User: The target is an H-NS histone family protein from Acidovorax, possibly a single domain of it: MEVTANMPKPVVGAAPALPSVLDRYFAAAEEKRLVDEKLSTLRQALVSEGLQQIAQCIERYQLTAEDLKEVMPPQAPSNSFQKVGSTTRRSYRDPTTGKIWNGHGKRPSWLLEHGPDACLIT

The starting design is an 89-residue minibinder: SPENMSPEEREEEKRALRVAATAMLNVAIAAKDMADLNLLHIINKVLILLLRRTGHEEVLGGTIRKVQKLIRELKREMARAARAAGINQ

Computed backbone of the complex, before any changes:
């Protein structure tokens, strides 16, 4: 058995047959396709197993449709990002910088970054 | 009910919650890879509800923070992709 620290290089004038650039491209594309298929299968299995755990938690701790409804806000059909019929707007504060957003206009990035519960002003 | 649990029952609950939190984090990682923001939000809210019902922050807090980080990362990736495609955010 012979193991060397350097891979042999072809000598000048005696080159072995090398895969074309096109051959190497198709080989790499096939490898990517196989990996993508494997990842897709594994992701589906992870999701299936984890959804069973979520369902068990819902049943064990009696999480209701009202609990999940609060977690999953209704779809807003209008051009507004907020469609709450409340007369009072919630205000949020960036816990890092102290900036305040009163619920009007474009939602700040820091609200998405920290989550609304972490920023809510009571 | 938490006030009626023995120390052994509390330890059993913590163990079960660790298993569930690990499974939910694995789903959250897969959901991010799939760009499934709605599933990430569901997982985040289930974890927060579990924290409210059980009080075990030492078990659930780290997982909640990791899921919230995944949500922020996906939102940034989606915004970047929309800008590169010329879609108004």
């Amino acid at each position: 058995m012979e193991v060397t620290a350097n891979m042999p290089k072809p000598v000048v004038g005696a080159a072995p047959a090398l895969p074309s650039v096109l051959d190497r491209y198709f080989a790499a594309a096939e490898e990517k396709r196989l990996v993508d298929e494997k990842l897709s299968t594994l992701r589906q299995a992870l999701v299936s197993e984890g959804l069973q755990q979520i369902a068990q938690c819902i049943e064990r701790y009696q999480l209701t449709a009202e609990d999940l409804k609060e977690v999953m806000p209704p779809q807003a059909p209008s051009n507004s990002f907020q469609k709450v019929g409340s007369t009072t707007r919630r205000s949020y504060r960036d816990p890092t910088t102290g900036k305040i957003w009163n619920g009007h206009g474009k939602r700040p990035s820091w609200l998405l970054e920290h989550g609304p519960d972490a920023c809510l002003i009571t | 009910s938490p006030e009626n649990m023995s120390p052994e029952e509390r330890e059993e609950e913590k163990r079960a919650l660790r298993v569930a939190a690990t499974a939910m984090l694995n789903v959250a990682i897969a959901a991010k890879d799939m760009a499934d923001l709605n599933l990430l939000h569901i997982i985040n809210k289930v974890l927060i509800l579990l924290l409210r019902r059980t009080g075990h922050e030492e078990v659930l807090g780290g997982t909640i923070r990791k899921v919230q980080k995944l949500i922020r990362e996906l939102k940034r990736e989606m915004a970047r992709a929309a800008r590169a495609a010329g879609i108004n955010q």

Where do they meet?

Reply: The binder's first two helices lie against a mostly helical stretch of the target. Helix 1 spans target Arg43, Val47, Ile54, Cys57 and Tyr61. Helix 2 also meets target Tyr61, along with Leu63, Asp67 and Val71. All structures and binding effects here are computed predictions, not experimental results. Each design mutates the incumbent, the best binder so far.

User: What does Leu50→Phe do?

Reply: Leu50, in helix 2, rests against target Cys57 and Tyr61. The design comes out behind in the prediction. It has no reliable bound structure, so crowding by the larger ring is only a possible explanation.

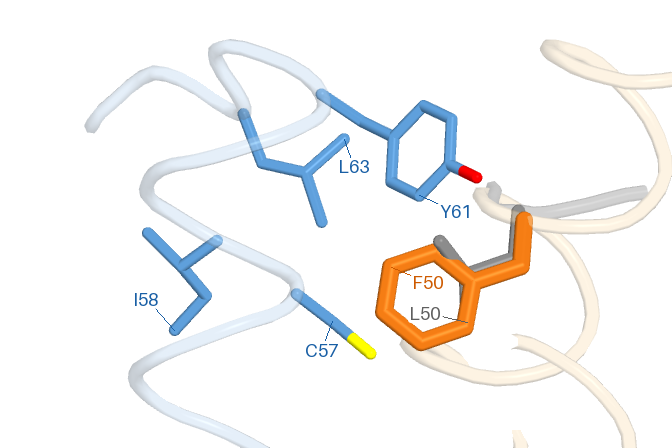
Leu50→Phe overlaid on the earlier pose, with the old side chain gray, the new one orange, and target Cys57, Ile58, Tyr61 and Leu63 blue. Here and below, any dashes link polar atoms that lie close in one sampled model; the text counts only contacts that most of the models share.

User: And Ala23→Ser + Asn26→Glu + Lys45→His + Leu49→Ile?

Reply: In helix 1, Ala23 touches target Gln53 and Asn26 grazes target Leu46. In helix 2, Lys45 and Leu49 meet target Val71, and Leu49 also reaches target Leu63 and Asp67. The modelled interaction gets weaker. The binder cannot be placed with confidence, and no single mutation can be blamed.

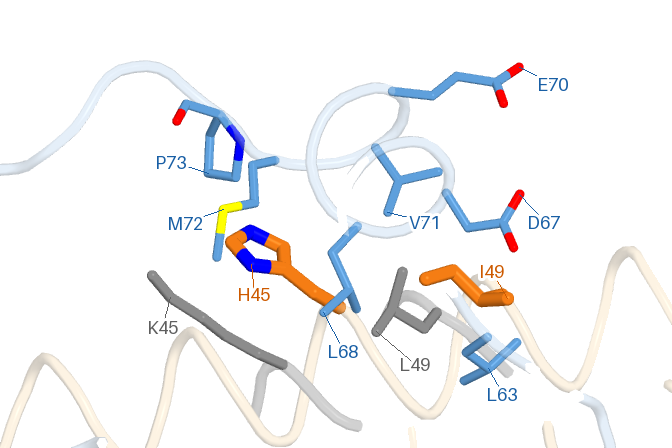
Lys45→His + Leu49→Ile near target Leu63, Asp67 and Val71.

User: What about Ile42→Met?

Reply: Ile42, in helix 2, only brushes target Val71 and Met72. The prediction is about level, so the incumbent stays. The binder shifts, settling Met42 against target Met72 and its Val46 against target Ile54, without a clear benefit.

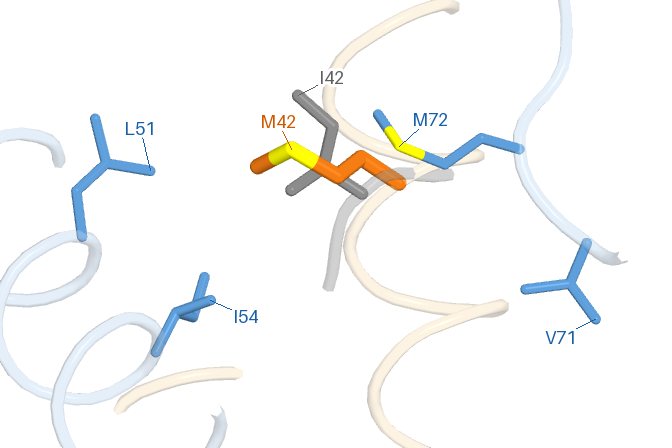
Ile42→Met with target Leu51, Ile54, Val71 and Met72.

User: And Ile42→Phe?

Reply: This replaces the same isoleucine, loosely touching target Val71 and Met72. The design comes out ahead in the prediction and becomes the incumbent. Phe42 nestles against target Ile54 and Leu68. A broad, rigid ring probably fills this hydrophobic patch better than isoleucine or flexible methionine.

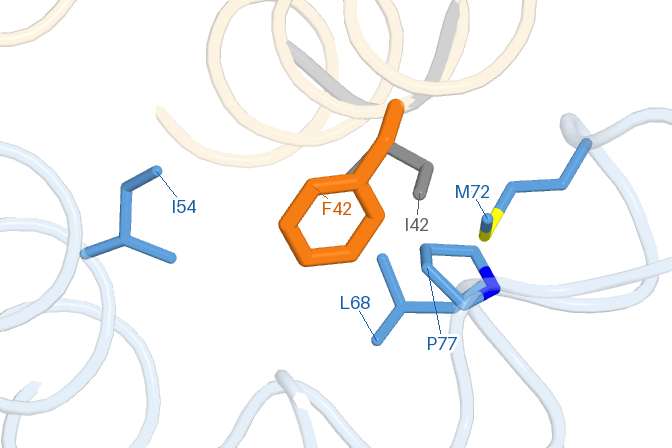
Ile42→Phe in the new pose, with target Ile54, Leu68 and Met72.

User: How does Lys45→Ala fare?

Reply: Lys45 now lies against target Val71 and Met72. With alanine the modelled interaction gets stronger, and the mutation is carried forward with Phe42. Ala45 keeps the contact with target Val71. The benefit may come from removing a long, charged side chain from a nonpolar surface.

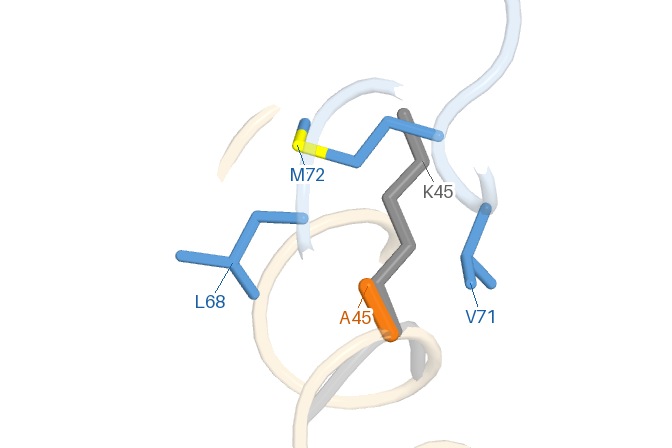
Lys45→Ala beside target Leu68, Val71 and Met72.

User: What happens with Val19→Met + Asn26→His + Ala45→Ser + Leu50→Arg?

Reply: Val19 skims target Gln53, Asn26 meets target Leu46, Ala45 meets target Val71, and Leu50 covers target Cys57 and Tyr61. This design falls far behind in the prediction, with no dependable placement. Burying a charge at position 50 is a plausible cause, but the other mutations may contribute.

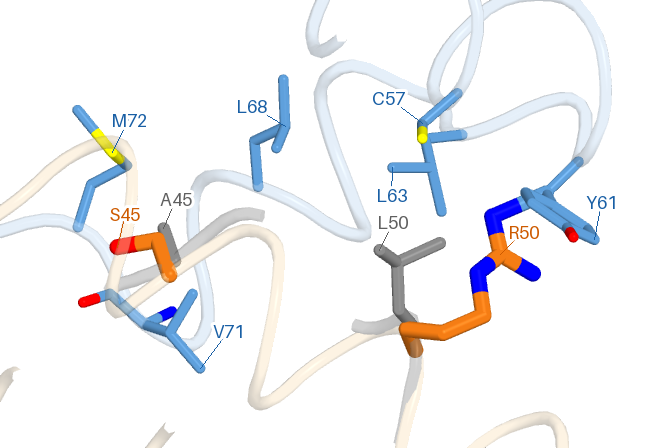
Leu50→Arg + Ala45→Ser with target Cys57, Tyr61 and Val71.

User: And Asp36→Gly?

Reply: Asp36 sits in a loop without lasting target contact. The modelled interaction is essentially unchanged, and the incumbent stays. Gly36 also makes no lasting contact, while helix 1 trades a few: binder Ala30, for example, swaps packing against target Arg43 for a backbone hydrogen bond to it.

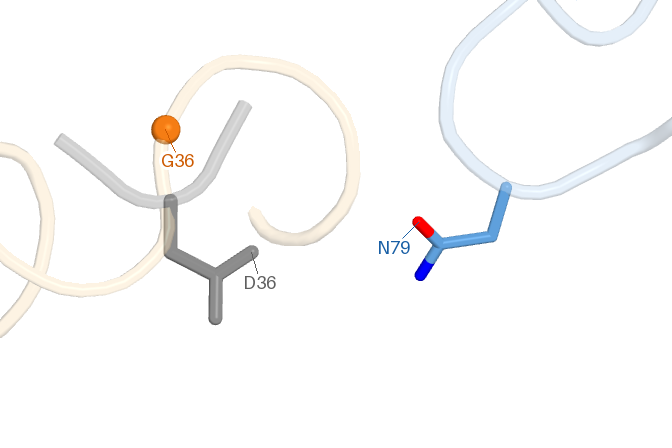
Asp36→Gly near target Asn79.

User: What does Leu49→Phe do?

Reply: Leu49 sits among target Leu63, Asp67, Leu68 and Val71. The modelled interaction weakens. Phe49 retains only target Leu63 and Asp67. Binder Arg53 loses its packing with the former and its salt bridge with the latter, and binder Phe42 loses target Met72. The ring seems to fit poorly and disturb its neighbours.

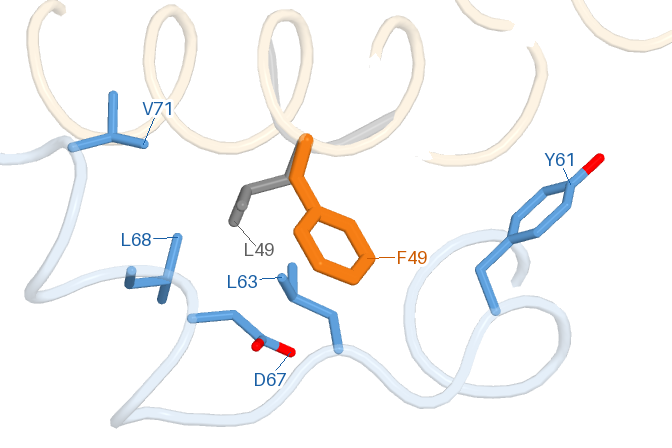
Leu49→Phe among target Leu63, Asp67, Leu68 and Val71.

User: And Ile87→Gly?

Reply: Ile87, in helix 3, has no persistent contact with the target. The design roughly ties in the prediction and is not kept. The binder shifts, but Gly87 also stays off the interface, probably explaining the indifference.

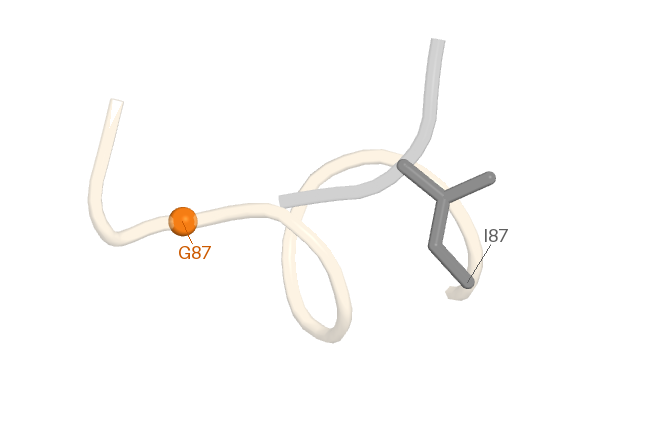
Ile87→Gly, with no target residue close enough to draw.

User: What about Val27→Asn + Ala30→Tyr + Arg52→Tyr + Arg53→Val?

Reply: Val27 touches target Val47 and Gly50, Ala30 touches target Arg43, and Arg52 grazes target Val71. Arg53 hydrogen-bonds to the backbone of target Tyr61, leans on target Leu63 and pairs with target Asp67. The modelled interaction gets much weaker, and no trustworthy complex emerges. Valine cannot make arginine's polar links, which may explain part of the loss.

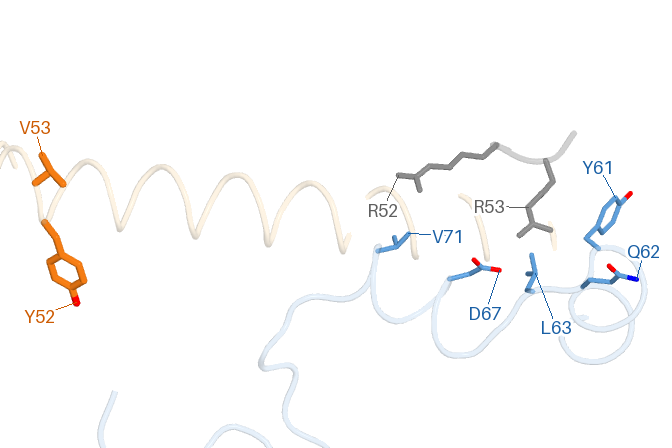
Arg53→Val + Arg52→Tyr overlaid on the earlier pose, with target Tyr61, Leu63, Asp67 and Val71.

User: And Glu13→Gly + Asp36→Gln + Asn38→Met + Arg53→Asn?

Reply: Glu13, in helix 1, hydrogen-bonds to target Tyr61, Asp36 has no regular target partner, and Asn38 brushes target Met72. Arg53 holds target Tyr61, Leu63 and Asp67. The design lands far behind in the prediction. The binder moves, Gly13 loses contact, and Asn53 only skims target Tyr61 and Leu63. Losing Arg53's links is again a suspect, though it is not isolated.

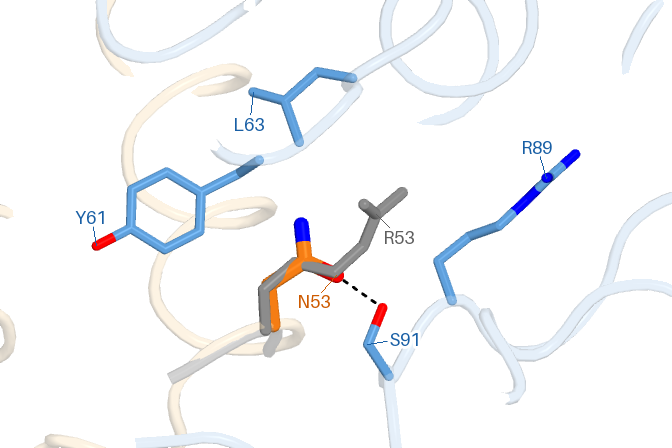
Arg53→Asn near target Tyr61 and Leu63.

User: How does Glu13→Lys + Val46→Ile + Arg52→Pro + Ile87→Met fare?

Reply: Glu13 bonds to target Tyr61, and Val46 lightly touches target Ile54, Leu63 and Leu68. Arg52 grazes target Val71, while Ile87 is off the interface. The prediction is about even, so the incumbent remains. In a shifted pose, Ile46 presses against target Ile54, Ile58, Leu63 and Leu68, Lys13 merely skims target Arg60, and Pro52 loses contact. Better packing may offset the lost hydrogen bond and a proline in a helix.

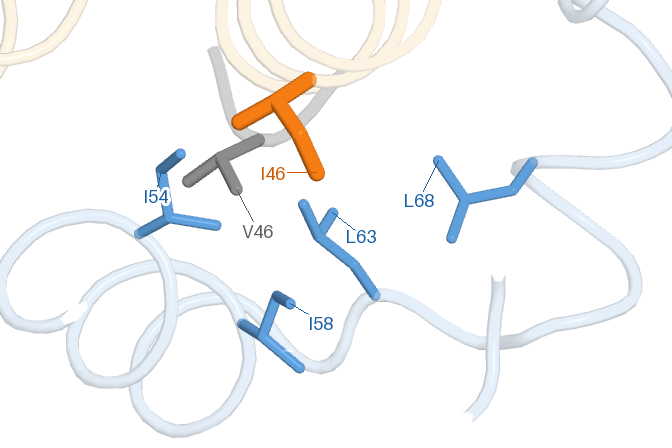
Val46→Ile with target Ile54, Ile58, Leu63 and Leu68.

User: And Asn38→Met alone?

Reply: Asn38, in helix 2, brushes target Met72. The modelled interaction holds steady, and the mutation is not kept. Met38 reaches target Phe81, while binder Asn26 leaves target Leu46, perhaps an even trade.

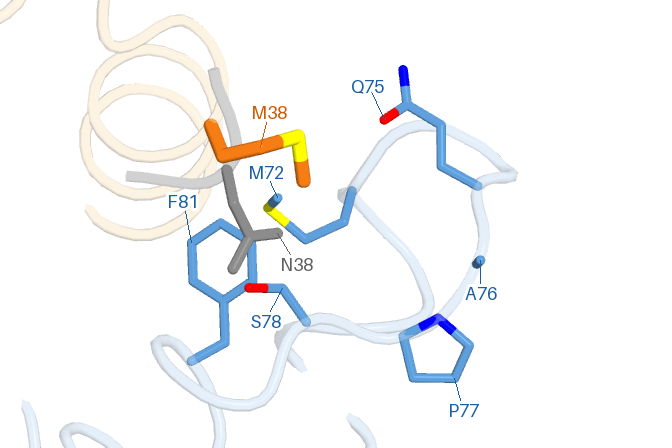
Asn38→Met near target Met72 and Phe81.

User: What does Leu50→Val do?

Reply: Leu50 still covers target Cys57 and Tyr61. The design comes out about level in the prediction, leaving the incumbent in place. Val50 keeps both contacts, suggesting that a smaller aliphatic side chain fits where phenylalanine does not.

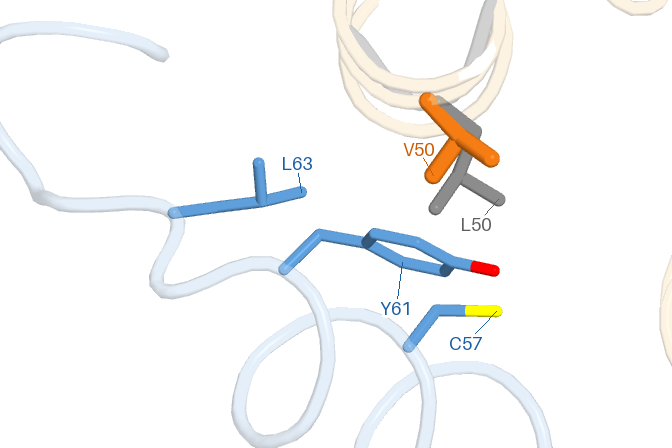
Leu50→Val with target Cys57, Tyr61 and Leu63.

User: And Glu13→Gln + Val27→Ala + Met34→Glu + His41→Gln?

Reply: Glu13 bonds to target Tyr61, Val27 meets target Val47 and Gly50, Met34 grazes target Arg43 and Val47, and His41 rests on target Pro73. The modelled interaction gets stronger, and all four mutations join the incumbent. Glu34 forms a salt bridge with target Arg43, while binder Asp33 loses its own. Gln13 and Gln41 keep the old partners, and Ala27 touches only lightly. The binder shifts, bringing Ala20, Ala30 and Leu39 against target Gln53, Leu46 and Val47, respectively. The new charge pair and the room left by alanine may both help, but neither is isolated.

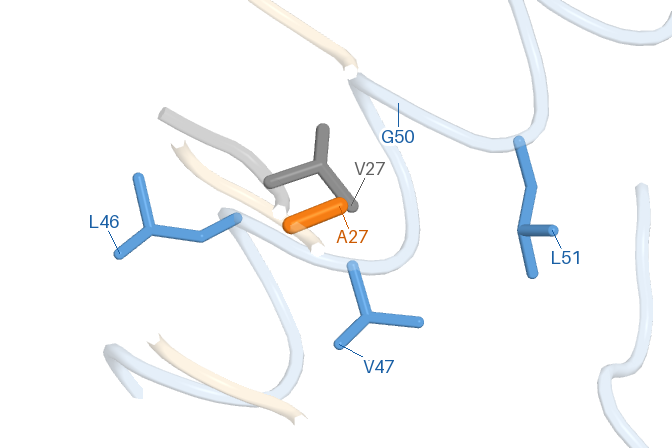
Val27→Ala beside target Leu46, Val47 and Gly50.

User: What about Gln41→His?

Reply: Gln41, in helix 2, lies against target Pro73. Restoring histidine hardly changes the prediction, so glutamine stays. His41 touches target Met72 as well as Pro73. The preceding gain therefore probably comes from among the other three mutations.

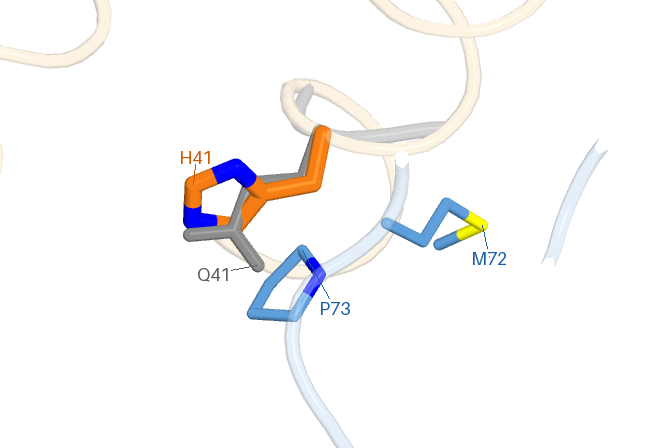
Gln41→His with target Met72 and Pro73.

User: And Leu17→Tyr + Asn26→Trp + Ala35→His + Leu39→Met?

Reply: Leu17 meets target Tyr61, Asn26 skims target Leu46, loop residue Ala35 lacks lasting contact, and Leu39 meets target Val47. The design comes out far behind in the prediction. Tyr17 adds a hydrogen bond to target Tyr61, Trp26 settles on target Leu46, and Met39 switches to target Leu51. These contacts do not explain the loss.

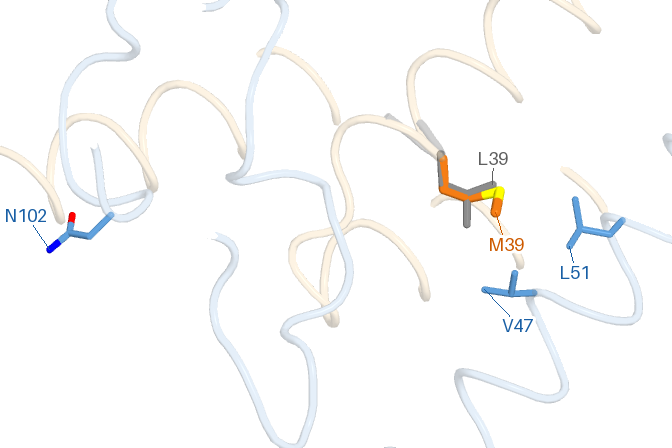
Leu39→Met with target Val47, Leu51 and Asn102.

User: Which design is best overall, and what does this target want?

Reply: The best carries Glu13→Gln + Val27→Ala + Met34→Glu + His41→Gln + Ile42→Phe + Lys45→Ala. It is far ahead of the start in the prediction, with a confidently modelled interface: SPENMSPEEREEQKRALRVAATAMLNAAIAAKDEADLNLLQFINAVLILLLRRTGHEEVLGGTIRKVQKLIRELKREMARAARAAGINQ

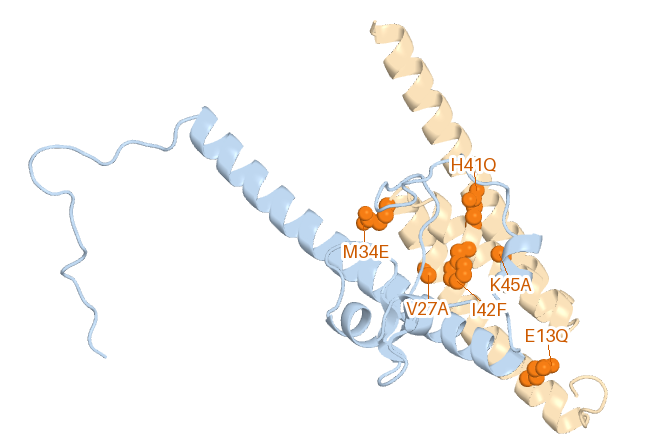
The final complex, target pale blue and binder pale orange, with side chains that differ from the start as orange spheres.

The predictions favor a nonpolar face on binder helix 2: an aromatic ring at 42 against target Ile54 and Leu68, a small alanine at 45 against target Val71, leucine at 49, and leucine or valine at 50 over target Cys57 and Tyr61. On helix 1, the best design packs with Leu17, Met24 and alanines at 20, 23 and 30.

Polar links flank this core, though none is tested alone. Binder Arg53 engages target Asp67 and the Tyr61 backbone, binder Gln13 bonds to target Tyr61, and binder Glu34 pairs with target Arg43. The predictions disfavor phenylalanine at 49 or 50 and lysine at 45 and, less certainly, a charge at 50 or the loss of Arg53.